# Nanobody mutations against a xylose isomerase-like TIM barrel protein

The target is a xylose isomerase-like TIM barrel domain-containing protein from Petrotogaceae.

Target sequence: MIGVTSWQVPGNYLENIKIFKDNVDFTELLVYTWNDEVKELLDKEIPEILKIMKISIHLPTDSLDNCLKAIHYFKNIDVFALTIHPFGDIKEFKKVFEEGKNLYGEKLCIENLEDGNFNKYYRAISALKPSITMDYGHLLMLEEKPDSFYRRYENLIKEIHYHGVKNSKGHTLPDENQFNVFLKFLKKFKIKLPICIELFKLEDTLSVVKKLKNV

Starting nanobody, numbered sequentially rather than by an antibody scheme: QVQLQESGGGLVQAGGSLKLSCTASGLPSDIDVLGWFRQIARKKREFVASIDLDDGTTNYLDSVKGRFIISRDDAKNTLYLQMNSLKPEDTAVYYCAASLAGVDYRNALAMAYWGQGTQVTVSS

Predicted complex (target, then binder):
């Protein structure tokens, strides 16, 4: 499955999805914050979205309290994965992750970020055998080896986030060399996991989707 | 940990000025744009102004262009909004926000980080 993030053009979730739905297998809904406006929009659009698209969720990035609100919102909605950033107080993060894991089991995934703090948060929850979203681009930003990360966590990895890196900045269009290295990684490990393209310009996003589907 | 904190809001008479501040800490390296949004009562958050962190390019909502000036102080990690010639229709809660690389800086739903907001009230 090859998917993309929800913000490719100006507009709401459904407007975006209608533009690219025939090019992708899933959409990761970016739910960066939580308030009445976000809830109202999701209430209106999710029934129509689910008729035309499989979805995963990117949980809020602004507070752990908002992560909890979103976690509880999606518990009765057909989503195949949820990705949470590790941040904030470690004890509070652990509580949030435990609550989400009780609701979602293996669908709740902790993501490795570009800040180098993954091991710190992972250790706090490792006894739960947490699922992982592997962000390939963040590993490149830290000059870490994706092969080593994949081998270490292999059976826990449930989704891959892919984006290029240019001048230490992520979420860029991968050049030919970066893309060929990524293809070699996918072939080497026989990856069958969902791959989400984390780019935000429709042209760039669809070009990477097309390249991945032609392999 | 990313934190955005606004200050400088308050009550001002029409034609007056205010300067808003937003202190930013813990921003990831892939944050591309800082900006200001405002929420007028029971409406959606609307884009007001943005500044690109790499090249300093600024953008403004048409209705504030020429009256509002966005700027930043890199040494203090502080974003500013100088609001001049204020009108009653500028009354809103003003929010500081941050955008990842390549995201449409005008889309409130695509902002990865938000402050708590500061109230600006312009009396006639």
């Amino acid at each position: 499955m090859i998917g993309v993030t929800s913000w490719q053009v100006p507009g709401n979730y459904l407007e975006n999805i209608k533009i690219f739905k025939d090019n992708v297998d899933f959409t990761e809904l970016l739910v960066y914050t939580w308030n009445d406006e976000v809830k109202e929009l999701l209430d209106k659009e999710i029934p129509e979205i689910l008729k035309i698209m499989k979805i995963s969720i990117h949980l809020p990035t602004d507070s752990l309290d908002n992560c909890l609100k979103a976690i509880h919102y999606f518990k009765n909605i057909d989503v195949f994965a949820l990705t949470i950033h590790p941040f904030g107080d470690i004890k509070e993060f652990k509580k949030v992750f435990e609550e989400g894991k009780n609701l979602y089991g293996e669908k709740l995934c902790i993501e490795n970020l570009e800040d180098g703090n993954f091991n710190k948060y992972y250790r706090a929850i490792s006894a739960l055998k947490p699922s992982i979203t592997m962000d390939y681009g963040h590993l490149l930003m830290l000059e870490e080896k994706p092969d080593s990360f994949y081998r270490r966590y292999e059976n826990l990895i449930k989704e891959i986030h892919y984006h290029g890196v240019k001048n230490s900045k992520g979420h860029t269009l991968p050049d030919e060399n970066q893309f060929n290295v990524f293809l070699k990684f996918l072939k080497k490990f026989k990856i069958k996991l969902p791959i989400c393209i984390e780019l935000f310009k429709l042209e760039d996003t669809l070009s990477v989707v097309k390249k991945l589907k032609n392999v | 940990q990313v934190q955005l904190q606004e200050s400088g809001g308050g009550l001002v008479q029409a034609g007056g000025s205010l300067k808003l501040s937003c202190t930013a800490s813990g921003l990831p390296s892939d944050i591309d744009v800082l900006g200001w949004f405002r929420q007028i009562a029971r409406k959606k958050r609307e884009f007001v102004a943005s500044i690109d962190l790499d090249d300093g390019t600024t953008n403004y909502l048409d209705s504030v262009k020429g009256r509002f000036i966005i700027s930043r102080d890199d040494a203090k990690n502080t974003l500013y909004l100088q609001m001049n010639s204020l009108k009653p229709e500028d009354t809103a809660v003003y929010y500081c926000a941050a955008s990842l690389a390549g995201v449409d800086y005008r889309n409130a739903l695509a902002m990865a980080y938000w402050g708590q907001g500061t109230q600006v009230t312009v009396s006639s």

All structures and binding outcomes here are computed predictions, and none is an experimental measurement.

## Trial 1: G102D + V103K + Y113L

In the nanobody's CDR3, G102 grazes target F200 and K201, V103 rests against F200, and Y113 lies on target T61. G102D + V103K + Y113L: a far worse predicted binder than its parent, the starting design. No reliable pose emerges. A charged lysine may suit the aromatic F200 poorly, but the three effects cannot be separated.

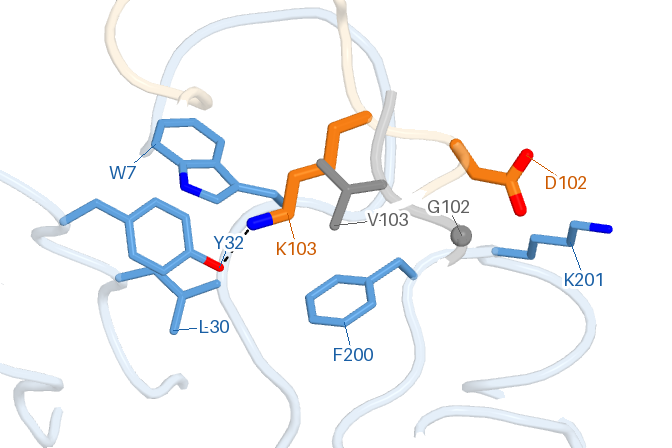
V103K and G102D near target F200 and K201, with old side chains gray, new ones orange and target residues blue. Only one of the repeated predictions is pictured each time, with dashes for its possible hydrogen bonds; the text counts only contacts that most of the models share.

## Trial 2: L100I + V103L + Y113M

Binder L100 and V103 both lean on target F200, while Y113 meets target T61. Modeling suggests that, upon these mutations, the binder loses much of its affinity. Its placement becomes uncertain. All three replacements are hydrophobic, so shape probably matters at one or more of these sites.

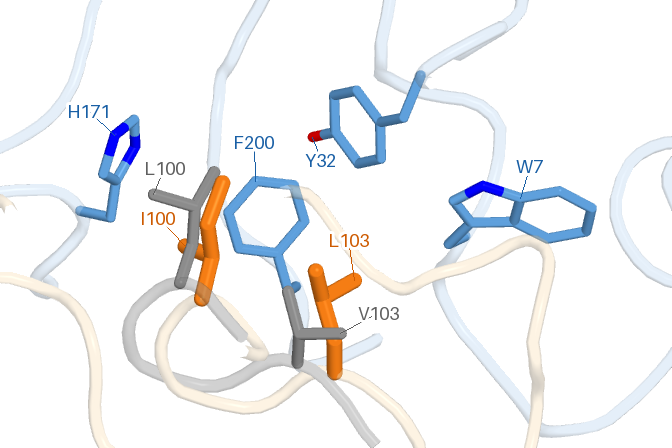
L100I and V103L near target H171 and F200.

## Trial 3: D30Y + D32V + Y113N

In CDR1, D30 hydrogen-bonds to target H171 and touches K169, though it sits near the target's like-charged E114. Binder D32 forms a salt bridge with K169, and Y113 contacts target T61. In predicted binding, this set is a large step backward from the parent. The model finds no convincing complex. Removing two acids near K169 may cost more than easing repulsion from E114 gains, although Y113N could also be responsible.

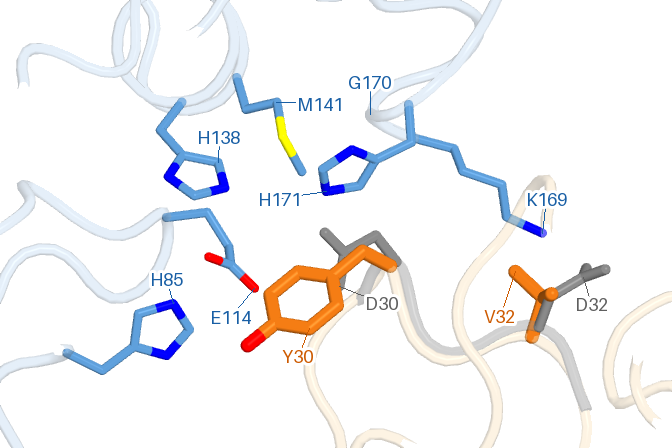
D30Y and D32V laid onto the parent's pose, near target E114, K169 and H171.

## Trial 4: S29N + A101G + A110G

Binder S29 skims target M141, S168 and K169, A101 skims target K169 and F200, and A110 sits against target W7. If these mutations go ahead, the parent is expected to be roughly matched as a binder. N29 gains a hydrogen bond to the S168 backbone, while both glycines make only faint contact. Small gains and losses may cancel. The parent is kept.

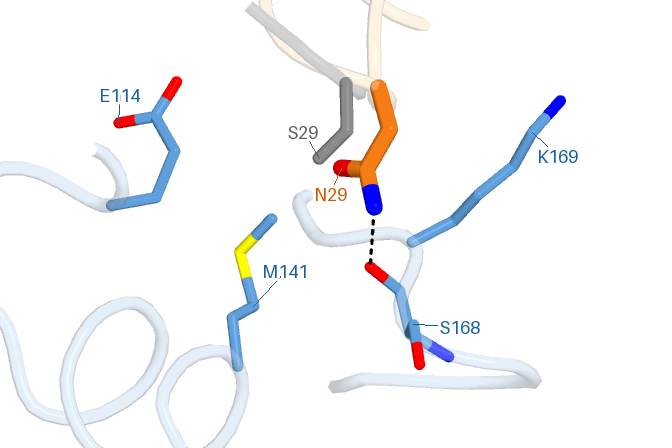
S29N beside target M141, S168 and K169.

## Trial 5: D54Y

D54 in CDR2 shares target K169 with binder D32, forming its own salt bridge. With D54Y, the modeled association seems to deteriorate. There is no dependable pose to inspect, but a neutral tyrosine cannot keep the charge pairing, which is the likely cost.

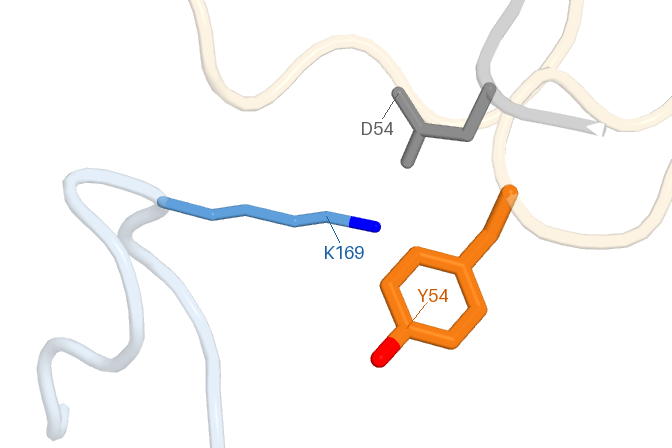
D54Y beside target K169.

## Trial 6: A112W

A112 in CDR3 nestles against target Y32, and its backbone hydrogen-bonds to target T61. A112W: a much worse binder by prediction. The nanobody no longer docks convincingly. An indole probably cannot fit where a methyl group sits, and may push the backbone away from T61.

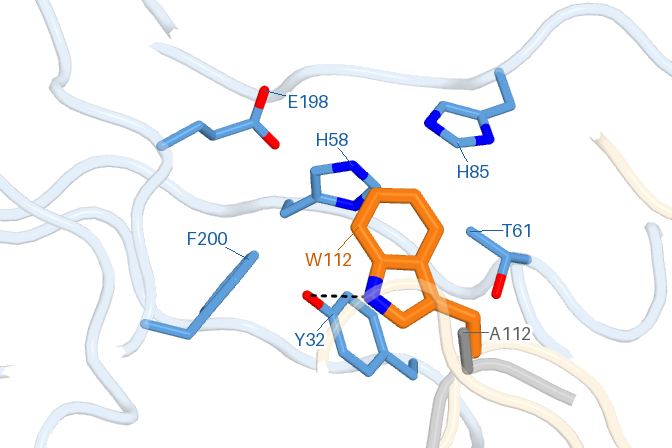
A112W among target Y32, T61 and H85.

## Trial 7: D104W

D104 in CDR3 lies against target P10. Modeling suggests that the binder loses affinity upon D104W. The tryptophan spreads over target W7, Q8, V9 and P10 and hydrogen-bonds to the backbone of target F200. These added contacts do not explain the loss, and a wider footprint alone is evidently a poor guide.

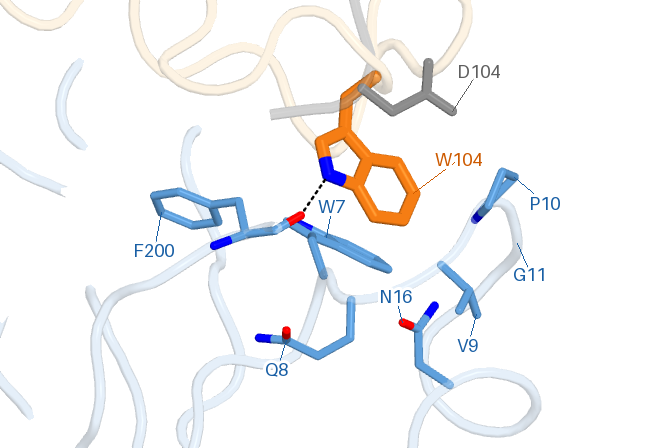
D104W alongside target W7, Q8, V9, P10 and F200.

## Trial 8: L100N + N107W + M111V

Binder L100 presses on target F200, N107 brushes target W7 and G11, and M111 just reaches target Y32. In terms of computed binding, the combination falls far behind the parent. Its pose is unresolved. A polar asparagine may cover F200 poorly, but either of the other mutations could contribute.

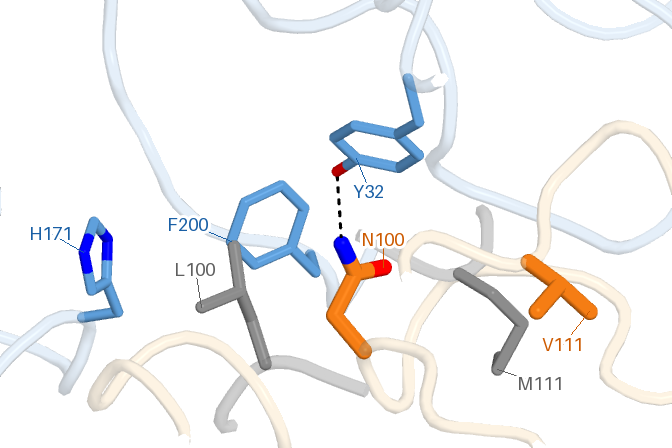
L100N and M111V near target Y32, H171 and F200.

## Trial 9: S29E + D30L + A110F

Binder S29 lies loosely by target S168, D30 hydrogen-bonds to target H171, and A110 abuts target W7. If these mutations are made, the parent is predicted to remain by far the better binder. No trustworthy pose results. Leucine cannot make side-chain hydrogen bonds and phenylalanine may crowd W7, though neither effect is isolated.

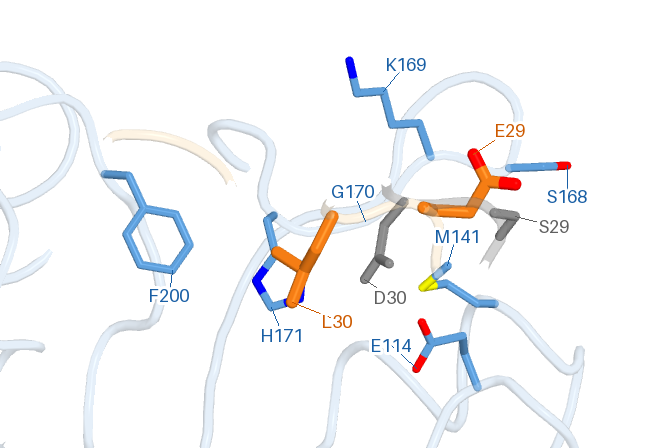
D30L and S29E near target E114, S168, K169 and H171.

## Trial 10: N107Y

N107 in CDR3 makes only glancing contact with target W7 and G11. With N107Y, the predicted association seems to improve. The tyrosine settles against both residues and hydrogen-bonds to the backbones of target G11 and N12, as well as the N12 side chain. A ring with a polar tip likely suits this loop by filling space while pairing with exposed polar groups. This variant becomes the parent.

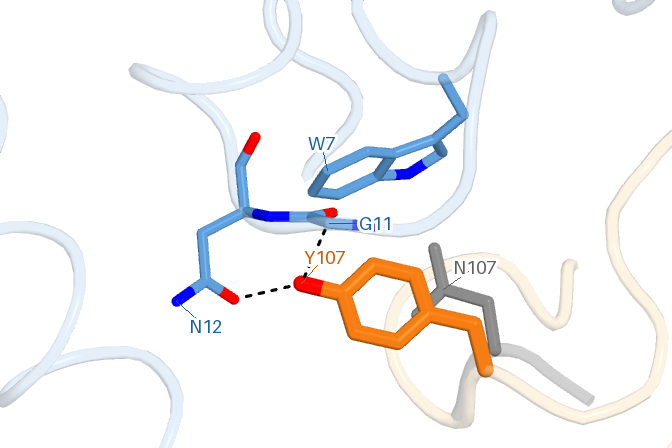
N107Y beside target W7, G11 and N12.

## Trial 11: V103P + A112P + Y113W

Binder V103 contacts target F200, A112 meets target Y32 and bonds through its backbone to T61, and Y113 rests on that same threonine. V103P + A112P + Y113W: a far weaker binder in the model. No pose is well supported. Prolines restrict the backbone and lack an amide hydrogen, so they may distort CDR3, and the larger W113 may add strain.

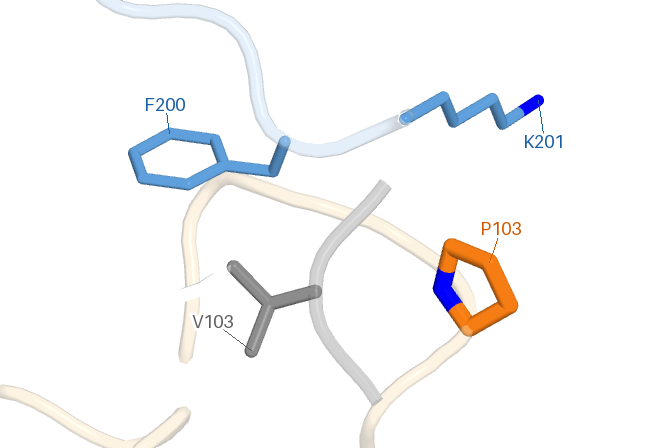
V103P laid onto the parent's pose, near target F200 and K201.

## Trial 12: P28L + S29D + L100H

In the parent, P28 touches target E114, S29 hydrogen-bonds to the backbone of target S168, and L100 lies against target H171 and F200. Modeling suggests that, upon these mutations, the binder gains a great deal of affinity.

L28 has no persistent target contact, D29 only skirts the surface around S168, and H100 keeps the leucine's partners. Elsewhere, binder Q1 trades a hydrogen bond to the backbone of target G88 for bonds to target H85, E114 and the T61 backbone. Replacing the proline might let CDR1 and the nearby N-terminus resettle, but this trial credits no single mutation. All three are carried forward.

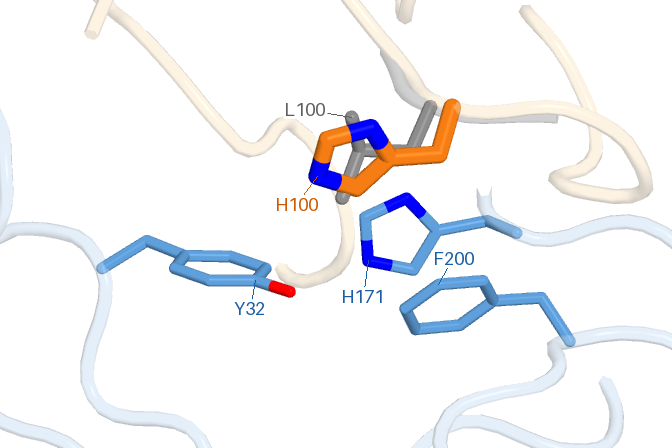
L100H near target Y32, H171 and F200.

## Trial 13: D29W + H100L + Y107N

Binder D29 grazes the target's S168 loop, and H100 contacts target H171 and F200. Y107 covers target W7, P10 and G11 and bonds to the G11 backbone. In predicted binding, this set is a step backward from the parent.

W29 leans on S168 and L100 keeps the same partners, but N107 hardly reaches the target. Binder D104 and L109 also lose contact with target P10 and L41, respectively. Given trial 10, losing the tyrosine is the likeliest cause.

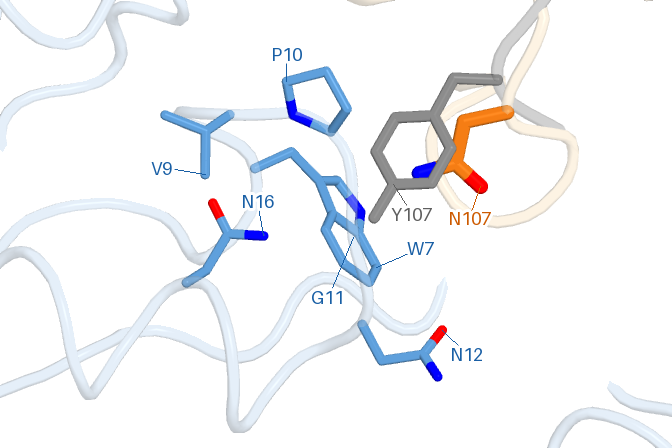
Y107N beside target W7, P10, G11 and N12.

## Trial 14: H100L

Binder H100 sits against target H171 and F200. If H100L goes ahead alone, the parent is predicted to be about equaled. Leucine touches both residues, and binder A101 gains contact with H171. Either side chain appears adequate, so this exchange probably explains neither the gain in trial 12 nor the loss in trial 13. The parent keeps H100.

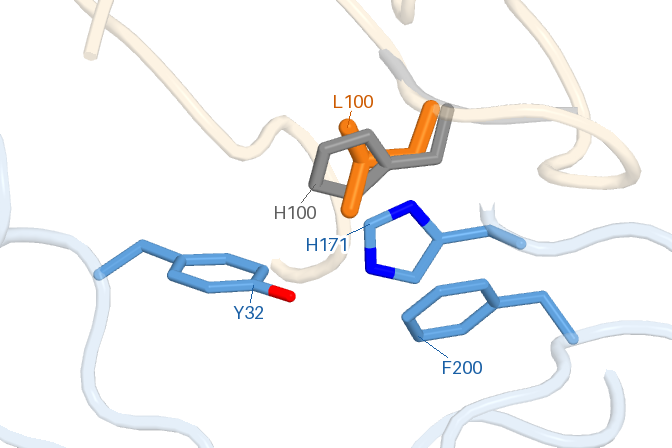
H100L near target H171 and F200.

## Trial 15: G102F + V103F + A112L

Binder G102 brushes target F200 and K201, V103 rests on F200, and A112 fits against target Y32 and T61. With these mutations, the computed association seems to deteriorate sharply. The binder has no clear placement. Every replacement adds bulk, and crowding at position 112 would agree with trial 6, though the phenylalanines may also interfere.

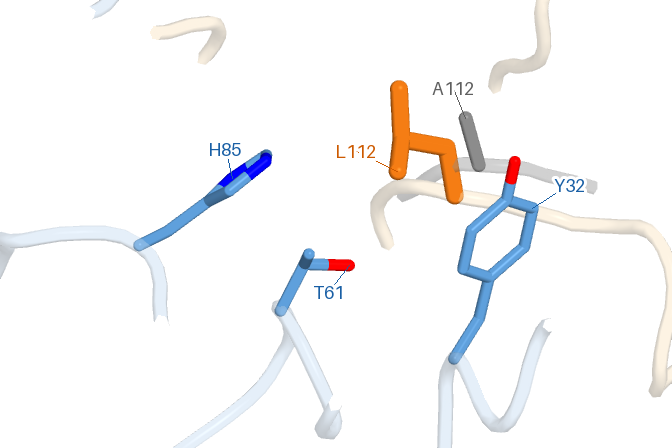
A112L among target Y32, T61 and H85.

## Trial 16: D29F

Binder D29 lightly touches target M141, S168, K169 and G170. D29F: essentially no change in predicted binding. F29 merely skims S168 and K169, and binder Q1 loses its backbone hydrogen bond to target E114. Position 29 seems peripheral and tolerant. That leaves P28L as a plausible source of the gain in trial 12, although it is never tested alone. The parent keeps D29.

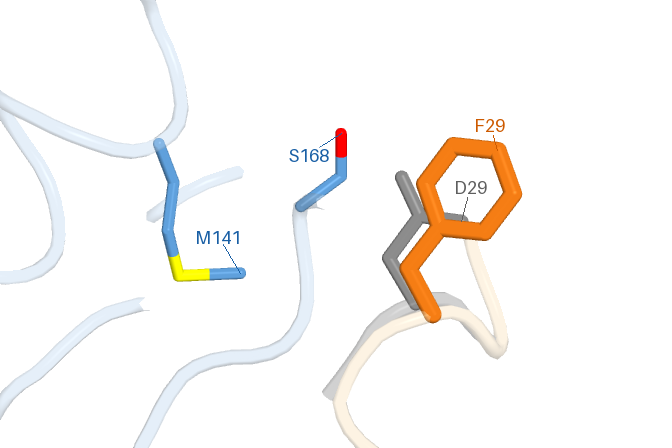
D29F near target M141 and S168.

## Trial 17: A110V

A110 in CDR3 lies against target W7. Modeling suggests that affinity falls upon A110V. Valine still meets W7, and binder V103 gains contact with target W7 and Q8. However, binder Y107 loses both its contact with W7 and its hydrogen bond to target G11. The branched side chain probably shifts the loop enough to unseat the tyrosine, so the parent is kept.

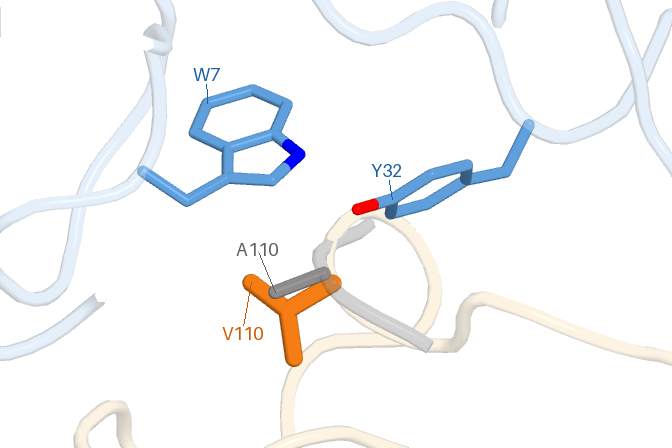
A110V beside target W7 and Y32.

## The design with P28L + S29D + L100H + N107Y

The best design overall comes from trial 12. It has a confidently modeled interface and is predicted to bind far better than the starting nanobody.

Final sequence: QVQLQESGGGLVQAGGSLKLSCTASGLLDDIDVLGWFRQIARKKREFVASIDLDDGTTNYLDSVKGRFIISRDDAKNTLYLQMNSLKPEDTAVYYCAASHAGVDYRYALAMAYWGQGTQVTVSS

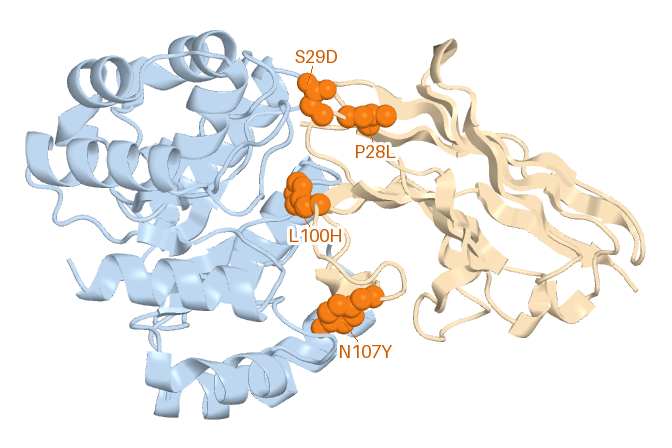
The whole final complex, with the target pale blue, the binder pale orange and the side chains changed from the start as orange spheres.

## What this target wants from a binder

The predictions favor a CDR3 that fits closely around target W7, Y32 and F200. The clearest single gain is tyrosine at binder position 107, which offers a ring and a hydrogen bond to the target loop from W7 to G11. Binder L109 also contacts W7, and positions 110 and 112 favor small side chains. Against target F200, the binder does well with leucine or histidine at 100 and valine at 103. Every variant altering binder V103 or Y113 fares far worse in the model, although neither is changed alone.

On the polar side, the favored designs keep binder D32 and D54 paired with target K169, and binder D30 bonded to target H171. The best also has leucine at 28, with its Q1 hydrogen-bonding to target T61, H85, E114 and D115. Binder position 29 accepts varied chemistry.

The predictions argue against adding bulk at binder positions 110 or 112, placing tryptophan at 104, or giving up the salt bridge at 54.